Shaping a minibinder against a Panacagrimonas hydrolase-like protein

The target was an L-2-amino-thiazoline-4-carboxylic acid hydrolase-like protein from Panacagrimonas, or possibly one domain of it. Its binding site lay mostly on helices, where many aliphatic and aromatic side chains sat alongside a few polar and charged ones.

Target sequence: MAISPYELYKAQAEILVPVVRALLEEMGPERTHALVSKAIGPYFHDMGKTIYPQLGGADFGAKINELWKMYNVDGTFDYTIEQQNDKSLYARVDRCGFAEMYRGLNAPELGFLLCCGQDYPLTDGMHDGAVMQRPKTMMQGHDHCEFRWDVHEDPAQRSAERGKELARVSVEQLRLLAKEAAKKKAPTAQ

Starting binder, 86 residues: NDPLSRIFIAQFILTILALLVAIVDEMGDDGDPEKVAEAIAKVVKALIKLVKKFSDDFDEEQKKKIKKQLDKLKSFLKSYGFDVDD

This is the structural model for those sequences.
Amino acid sequence: MAISPYELYKAQAEILVPVVRALLEEMGPERTHALVSKAIGPYFHDMGKTIYPQLGGADFGAKINELWKMYNVDGTFDYTIEQQNDKSLYARVDRCGFAEMYRGLNAPELGFLLCCGQDYPLTDGMHDGAVMQRPKTMMQGHDHCEFRWDVHEDPAQRSAERGKELARVSVEQLRLLAKEAAKKKAPTAQ
Amino acid sequence: NDPLSRIFIAQFILTILALLVAIVDEMGDDGDPEKVAEAIAKVVKALIKLVKKFSDDFDEEQKKKIKKQLDKLKSFLKSYGFDVDD
């Protein structure tokens, strides 16, 4: 791939961080969360739908393995595949270049919405049955990221697992947006 | 560029445009968005350069959508005193 995913995500962050900061100041964390998620999520979903048929591998787990390799062409992640079968892949990340980049912008709180949070629509776009669960991210301040992808053949189970994960993530996205907004209102320390 | 690179380039540019258009639509007759308009103006200037740089990587439908969205943004910005042409 001639273009680096890291460099494009970096350029996107450098452009979007000031815009979202201005938006937070104007309308607060709740309206900002709704507007940003609604506006950008569909384009990550569409990217997932378009990329997935082009990934190598005979099954879902193999294709997600190839997705990691594609994103890591420049060594953005130190990651380990912890388990993989035809319907799942679990990974651990011990260094995330996107988290490092957002911290360089003093904006890891925005990175959880603009970067990490978009892995969910990306996953949904790749495969109708897929659910990603990610209880830990370095963007949030954990010492590693923990990724789980599973294909659920039962639509009710898929819907329940997807809904539970999205609710949990949305709460954290709102908390971090509020934290970001508070940075600008904090008095200057002596 | 190769097909995967074109997918990433399109997502990158179209996502930014979609967010800016959504902000403009949200702010219609509501409030005073001058700080937001200033931030949008800076981004639109950068986007025009990027769209020119990657012009060969878009299909005709993408080019039409980009032009439509940029024209909407330019019109909004002009009403707040920003000229982002060129």

The binder made most of its contacts through its first helix, with help from the second. All structures, and all verdicts on whether a change helped or hurt binding, came from computation rather than measurement. Each mutant combined several binder mutations, made on the running best and carried forward only if the set scored above it.

The first mutant was Leu14Asn + Ile16Phe + Leu19Val + Glu26Ala, all in the first helix. Leu14 had touched target Tyr43, Ile16 target Gln12, Ile15 and Leu16, and Leu19 target Val36, while binder Glu26 formed a salt bridge with target Arg31. Predicted binding was far weaker. The binder could not be placed reliably, so there were no new contacts to explain why.

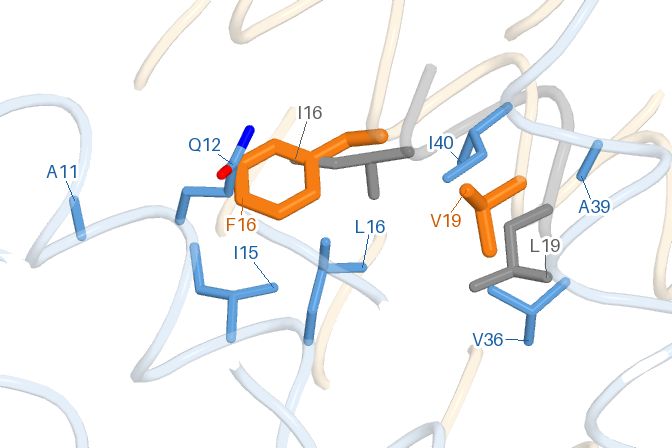
Ile16Phe and Leu19Val, with old side chains in gray, new ones in orange, and target residues including Gln12, Ile15, Leu16 and Val36 in blue. Throughout, dashed lines are the polar contacts of just the one model drawn; the description keeps to bonds found in a majority of the models.

In Leu4Phe + Ser5Leu + Leu19Asp + Asp30Pro, the old Leu4 had rested on target Met1, Gln54 and Met70, and Ser5 had hydrogen-bonded to the target backbone at Ala2 and Ile3. This scored far below the start. Phe4 reached target Leu55, but Leu5 lacked the hydrogen bonds, and Asp19 lay against target Ala39. A charge in that nonpolar neighborhood was probably costly.

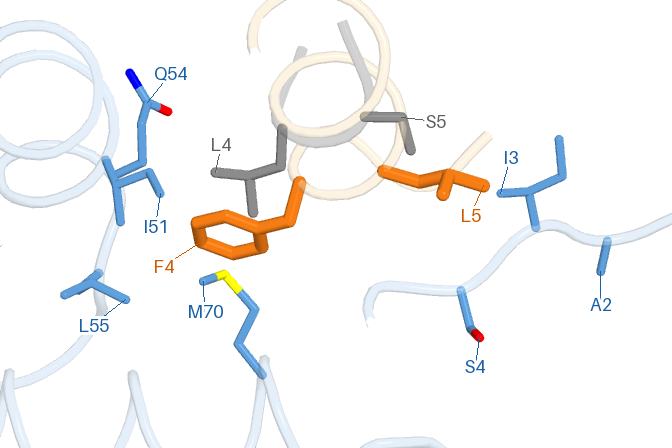
Leu4Phe and Ser5Leu beside target Ala2, Ile3, Gln54, Leu55 and Met70.

Next came Leu4Gln + Ile9Trp + Gln11Met + Glu26Tyr. Ile9 had touched target Ile3, and Gln11 target Tyr43, Phe44 and Met47. The calculation strongly disfavored the set. Trp9 added target Leu8 and Met11 found target Tyr9, but Gln4 kept only target Met70, and Tyr26 replaced the salt bridge with a hydrogen bond. Those losses may have outweighed the added packing.

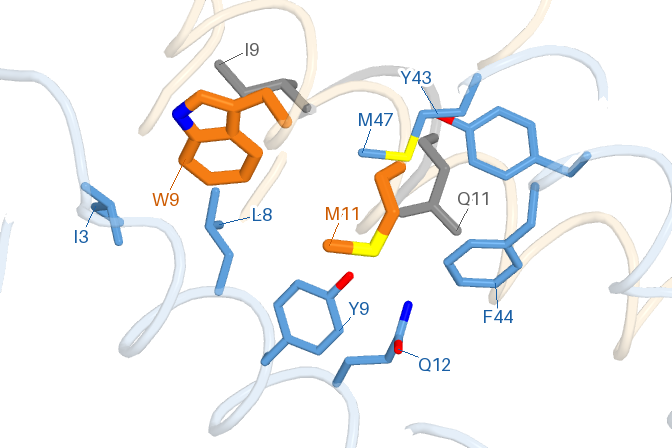
Gln11Met and Ile9Trp with target Ile3, Leu8, Tyr9, Phe44 and Met47.

Thr15Tyr + Glu26Ile + Met27Tyr + Gln69Lys enlarged Thr15, which had touched target Ile40, and replaced a loop methionine lying on target Glu26. The modelled interface deteriorated sharply. Tyr15 spread across target Gln12, Leu16, Ile40, Tyr43 and Phe44, yet Ile26 could not pair with target Arg31, and Tyr27 had no lasting partner. The missing salt bridge, or crowding by Tyr15, could have been responsible.

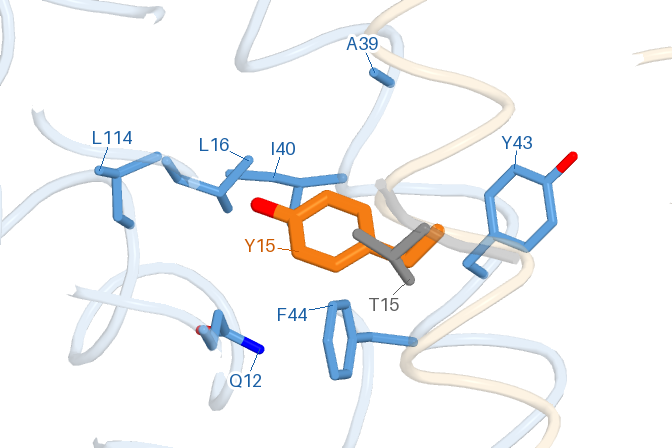
Thr15Tyr among target Gln12, Leu16, Ile40, Tyr43 and Phe44.

Asn1Leu + Phe8Tyr + Ile16Tyr + Ala39Met altered Phe8, whose ring had nestled among target residues including Pro5, Tyr9, Ile51, Met70 and Tyr71. Predicted binding was much weaker. Tyr16 gained a hydrogen bond to the backbone of target Gln12, but Tyr8 lost target Tyr9, Ile51 and Tyr71. Its hydroxyl may have suited this largely nonpolar pocket poorly, since burying a polar group costs it its bonds to water.

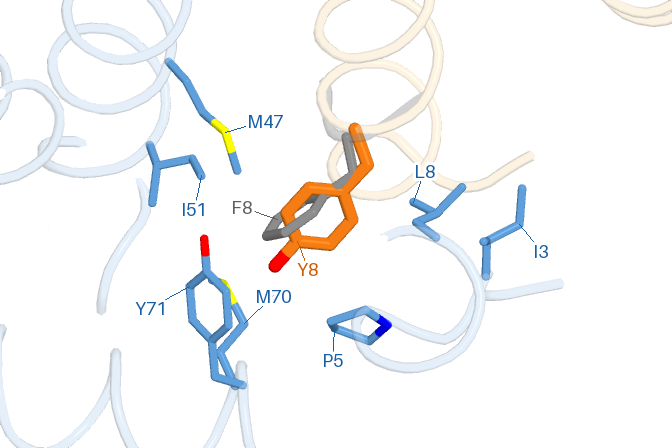
Phe8Tyr with target Pro5, Leu8, Met47, Met70 and Tyr71.

Leu4Trp + Ser5Thr + Ile9Val + Pro33Ser changed three residues that had touched the target's N-terminus, plus a second-helix proline with no regular partner. It scored below the start. Trp4 added target Ile51 and Leu55, and Ser33 hydrogen-bonded to target Glu26. However, Thr5 and Val9 both let go of target Ile3, which perhaps offset the gains.

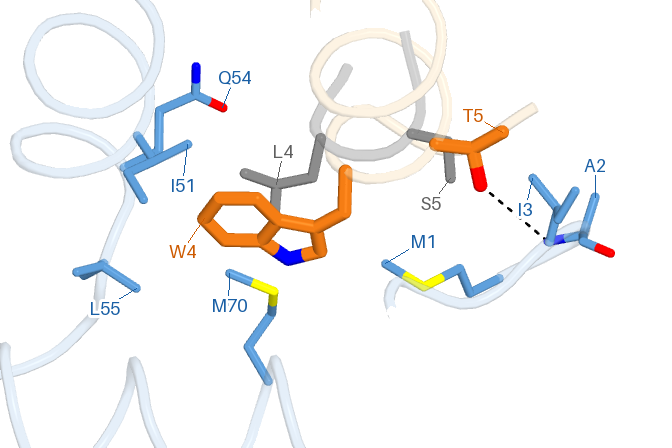
Leu4Trp and Ser5Thr near target Ala2, Ile3, Ile51, Leu55 and Met70.

In Leu4Glu + Ile9Leu + Leu14Phe + Lys65Glu, two replaced residues had shared target Tyr43, Leu14 by packing and third-helix Lys65 by a hydrogen bond. The calculation disfavored this mutant. Phe14 stayed on the tyrosine, but Glu65 lost the hydrogen bond and Glu4 retained only target Met70. As with glutamine earlier, a polar side chain seemed a poor match for the surface facing binder position 4.

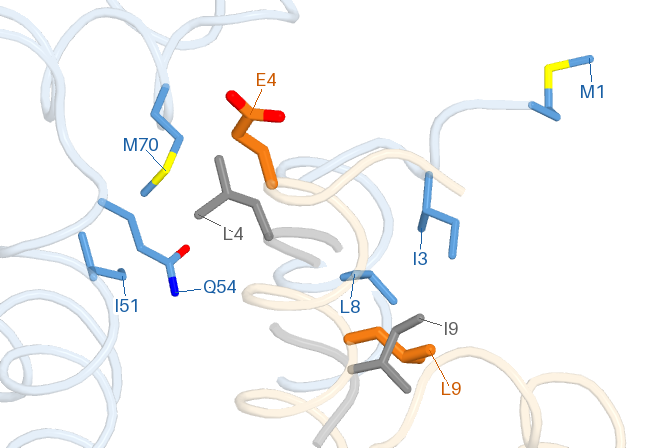
Leu4Glu and Ile9Leu beside target Ile3, Leu8, Gln54 and Met70.

Phe8Trp + Phe12Leu + Leu14Phe + Ile23Tyr redistributed the first helix's aromatic rings. Phe12 had covered target Leu8, Ala11, Gln12 and Ile15, and Ile23 had met target Leu23. Predicted binding was weaker. Trp8 kept much of its pocket and Tyr23 added target Leu35, but Leu12 reached only target Ala11 and Gln12. Leucine may have been too short there.

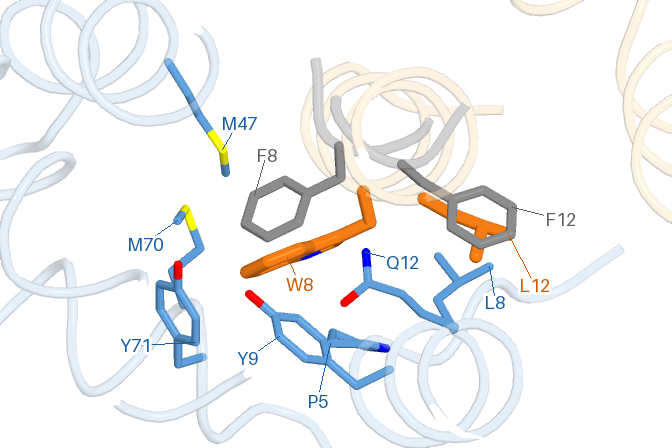
Phe8Trp and Phe12Leu with target Leu8, Tyr9, Gln12, Met70 and Tyr71.

Pro3Phe + Leu4Trp + Gln11Ile + Lys35His followed. Pro3 had only grazed target Gln54, Leu4 and Gln11 had touched target Met70 and Met47 respectively, and second-helix Lys35 had formed a salt bridge with target Glu25. The modelled interface improved, and this became the running best. Phe3 lay on target Thr50 and Gln54, while Trp4 spanned target Ile51, Gln54, Leu55 and Met70. Ile11 held target Tyr43 and Met47, and His35 hydrogen-bonded to target Glu25 while touching target Ala22. Broader nonpolar coverage probably helped, though Trp4 had also appeared in a disfavored mutant and could not take the credit alone.

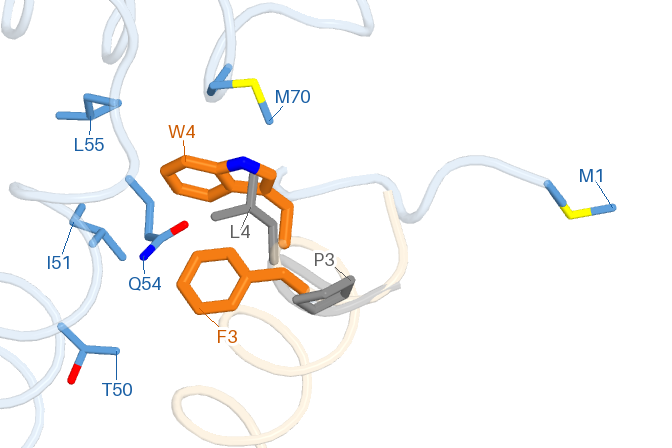
Leu4Trp and Pro3Phe beside target Thr50, Ile51, Gln54, Leu55 and Met70.

On that background, Ile7Phe + Ala18Leu + Ala22Leu + Val36Ile enlarged four side chains. Ile7 had touched target Thr50, Ala18 target Tyr43, and Val36 target Ala22 and Glu26. The mutant scored below the running best. Phe7 reached target Met47, Ile51 and Tyr71, but binder Phe8 lost target Met47, and binder Thr15 and Leu19 also shed contacts. The extra bulk may have displaced existing packing.

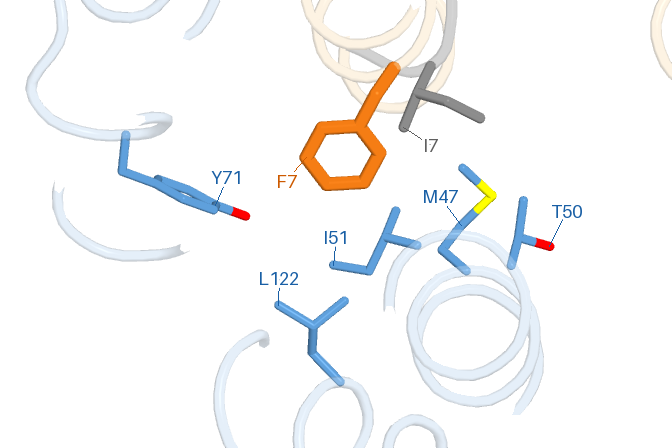
Ile7Phe among target Met47, Thr50, Ile51 and Tyr71.

Leu14Ile + Ile16Leu + Leu20Ile + Asp32Gly combined three isomer swaps with a loop change. Leu20 had rested on target Val19, and Asp32 had made a backbone hydrogen bond to target Glu26. Predicted binding was far weaker. The swapped residues kept their partners, while Gly32 disengaged and some packing near the binder's N-terminus disappeared. A looser loop or altered branching might have mattered, but the contacts did not explain so large a drop.

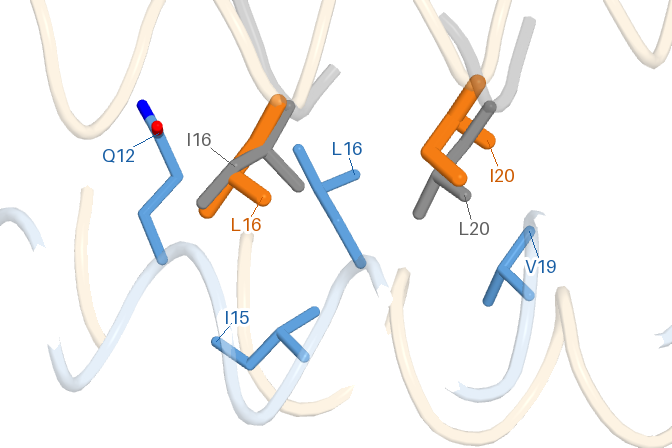
Ile16Leu and Leu20Ile with target Gln12, Ile15, Leu16 and Val19.

Trp4Phe + Ala22Gly + His35Lys + Leu47Ile shrank the ring facing target Ile51 and Met70 and changed Leu47, which had touched target Ile15 from the second helix. The calculation heavily disfavored it. Phe4 kept the same partners and Lys35 restored its salt bridge, but Ile47 lost its hold. Glycine, which tends to destabilize helices, may also have loosened the first helix.

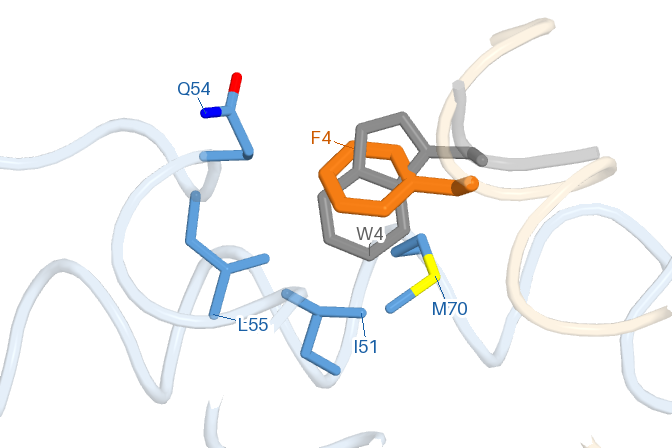
Trp4Phe beside target Ile51, Gln54, Leu55 and Met70.

Ile7Thr + Phe12Leu + Asp32Ala + Phe54Leu trimmed residues whose target partners had included Thr50, Leu8, Glu26 and Ile3, respectively. The modelled interface deteriorated. Thr7 and Leu54 merely brushed the target, Leu12 again missed target Leu8, and Ala32 lost the loop's hydrogen bond. The smaller side chains probably left the surfaces less closely fitted.

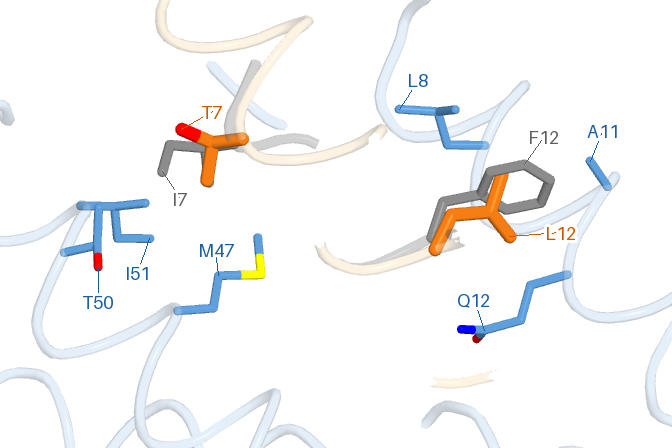
Phe12Leu and Ile7Thr with target Leu8, Gln12, Met47 and Thr50.

In Ile11Thr + Glu26Asp + Ile40Lys + Phe54Arg, the old Ile11 had touched target Tyr43 and Met47, Ile40 target Val19, and Phe54 target Ile3. This scored far below the running best. Thr11 traded target Tyr43 for Phe44 and Asp26 preserved the salt bridge, but Lys40 and Arg54 made little or no contact. Their charges likely suited the nonpolar partners poorly.

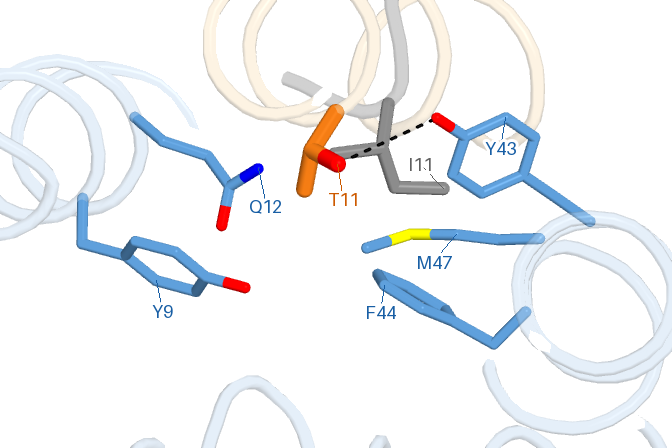
Ile11Thr among target Tyr9, Gln12, Tyr43, Phe44 and Met47.

Phe12Met + Ala18Met + Leu19Ile + Gly31Asp changed the first helix and the following loop. Phe12 had touched target Leu8 and Gln12, Ala18 target Tyr43, and Leu19 target Leu16, Val36, Ala39 and Ile40, while Gly31 hardly reached the target. Predicted binding was stronger, making this the running best. Met12 kept the phenylalanine's contacts, Met18 stayed on target Tyr43, and Ile19 retained target Leu16 and Ile40. Asp31 formed a salt bridge with target Arg31, despite lying near the like charge of target Glu26. That pairing and methionine's flexible reach plausibly contributed, though neither was tested alone.

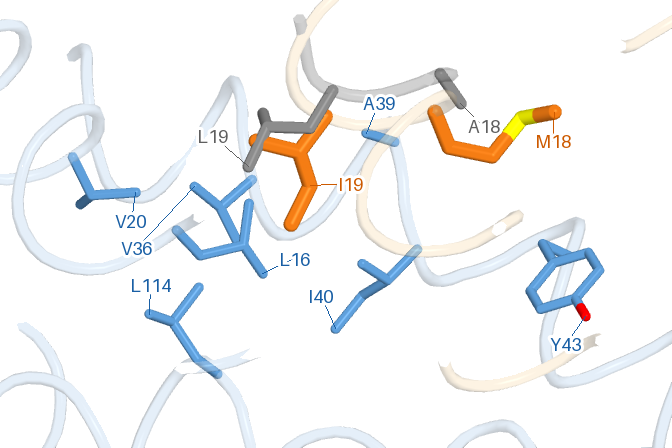
Leu19Ile and Ala18Met beside target Leu16, Val36, Ile40 and Tyr43.

With Ile7Leu + Ala10Leu + Ile16Thr + Val43Ala, the old Ile7 had touched target Met47 and Ile51, Ala10 had made a backbone hydrogen bond to target Tyr43, and Ile16 and Val43 had shared target Ile15. The calculation disfavored the set. Leu7 kept its partners, but Leu10 lost the hydrogen bond, Thr16 lost target Gln12, and Ala43 only skimmed the surface. Thinner packing around target Ile15 was a possible cause.

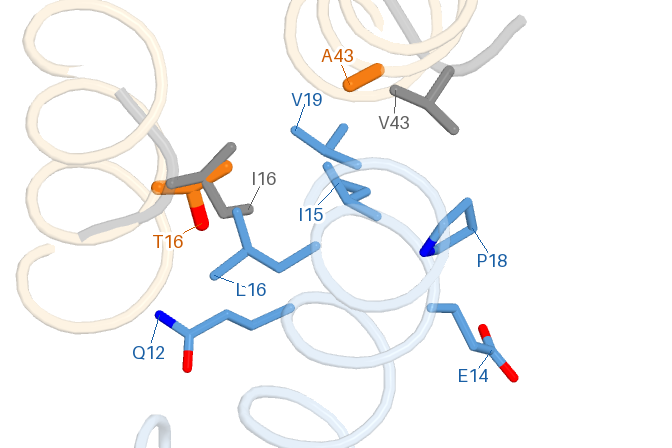
Ile16Thr and Val43Ala with target Gln12, Ile15, Leu16 and Val19.

The best design overall therefore carried Pro3Phe + Leu4Trp + Gln11Ile + Lys35His together with Phe12Met + Ala18Met + Leu19Ile + Gly31Asp. It scored above the start, and its interface was predicted with confidence.

Final binder: NDFWSRIFIAIMILTILMILVAIVDEMGDDDDPEHVAEAIAKVVKALIKLVKKFSDDFDEEQKKKIKKQLDKLKSFLKSYGFDVDD

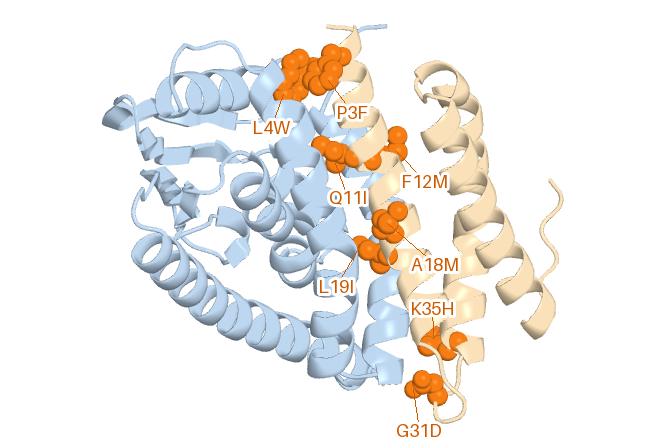
The whole final complex, with the target in pale blue, the binder in pale orange and side chains that differ from the start as orange spheres.

Because mutations always came in groups, the preferences at single positions remained inferences. The predictions favored a long, mostly nonpolar first helix on the binder. Aromatic Phe3, Trp4 and Phe8, joined by Ile7, covered the patch around target Ile51 and Met70. Farther along, aliphatic or flexible side chains were favored: Ile11 against target Tyr9 and Phe44, Met12 against target Leu8, Ile16 and Ile19 against target Leu16, and Leu14 and Met18 against target Tyr43. From the second helix, hydrophobic Ile40, Val43 and Phe54 met target Val19, Ile15 and Leu8. Polar pairing belonged at one end, where binder Glu26 and Asp31 engaged target Arg31 and binder His35 met target Glu25.

The predictions disfavored sets that put charges at binder positions 4, 19, 40 or 54, introduced glycine into the first helix, or shortened packing residues at 7 and 43. Every mutant replacing binder Ile7, Phe8, Ile16, Glu26 or Asp32 also scored below its running best, so the calculations favored keeping those residues, even when a substitute offered more contacts.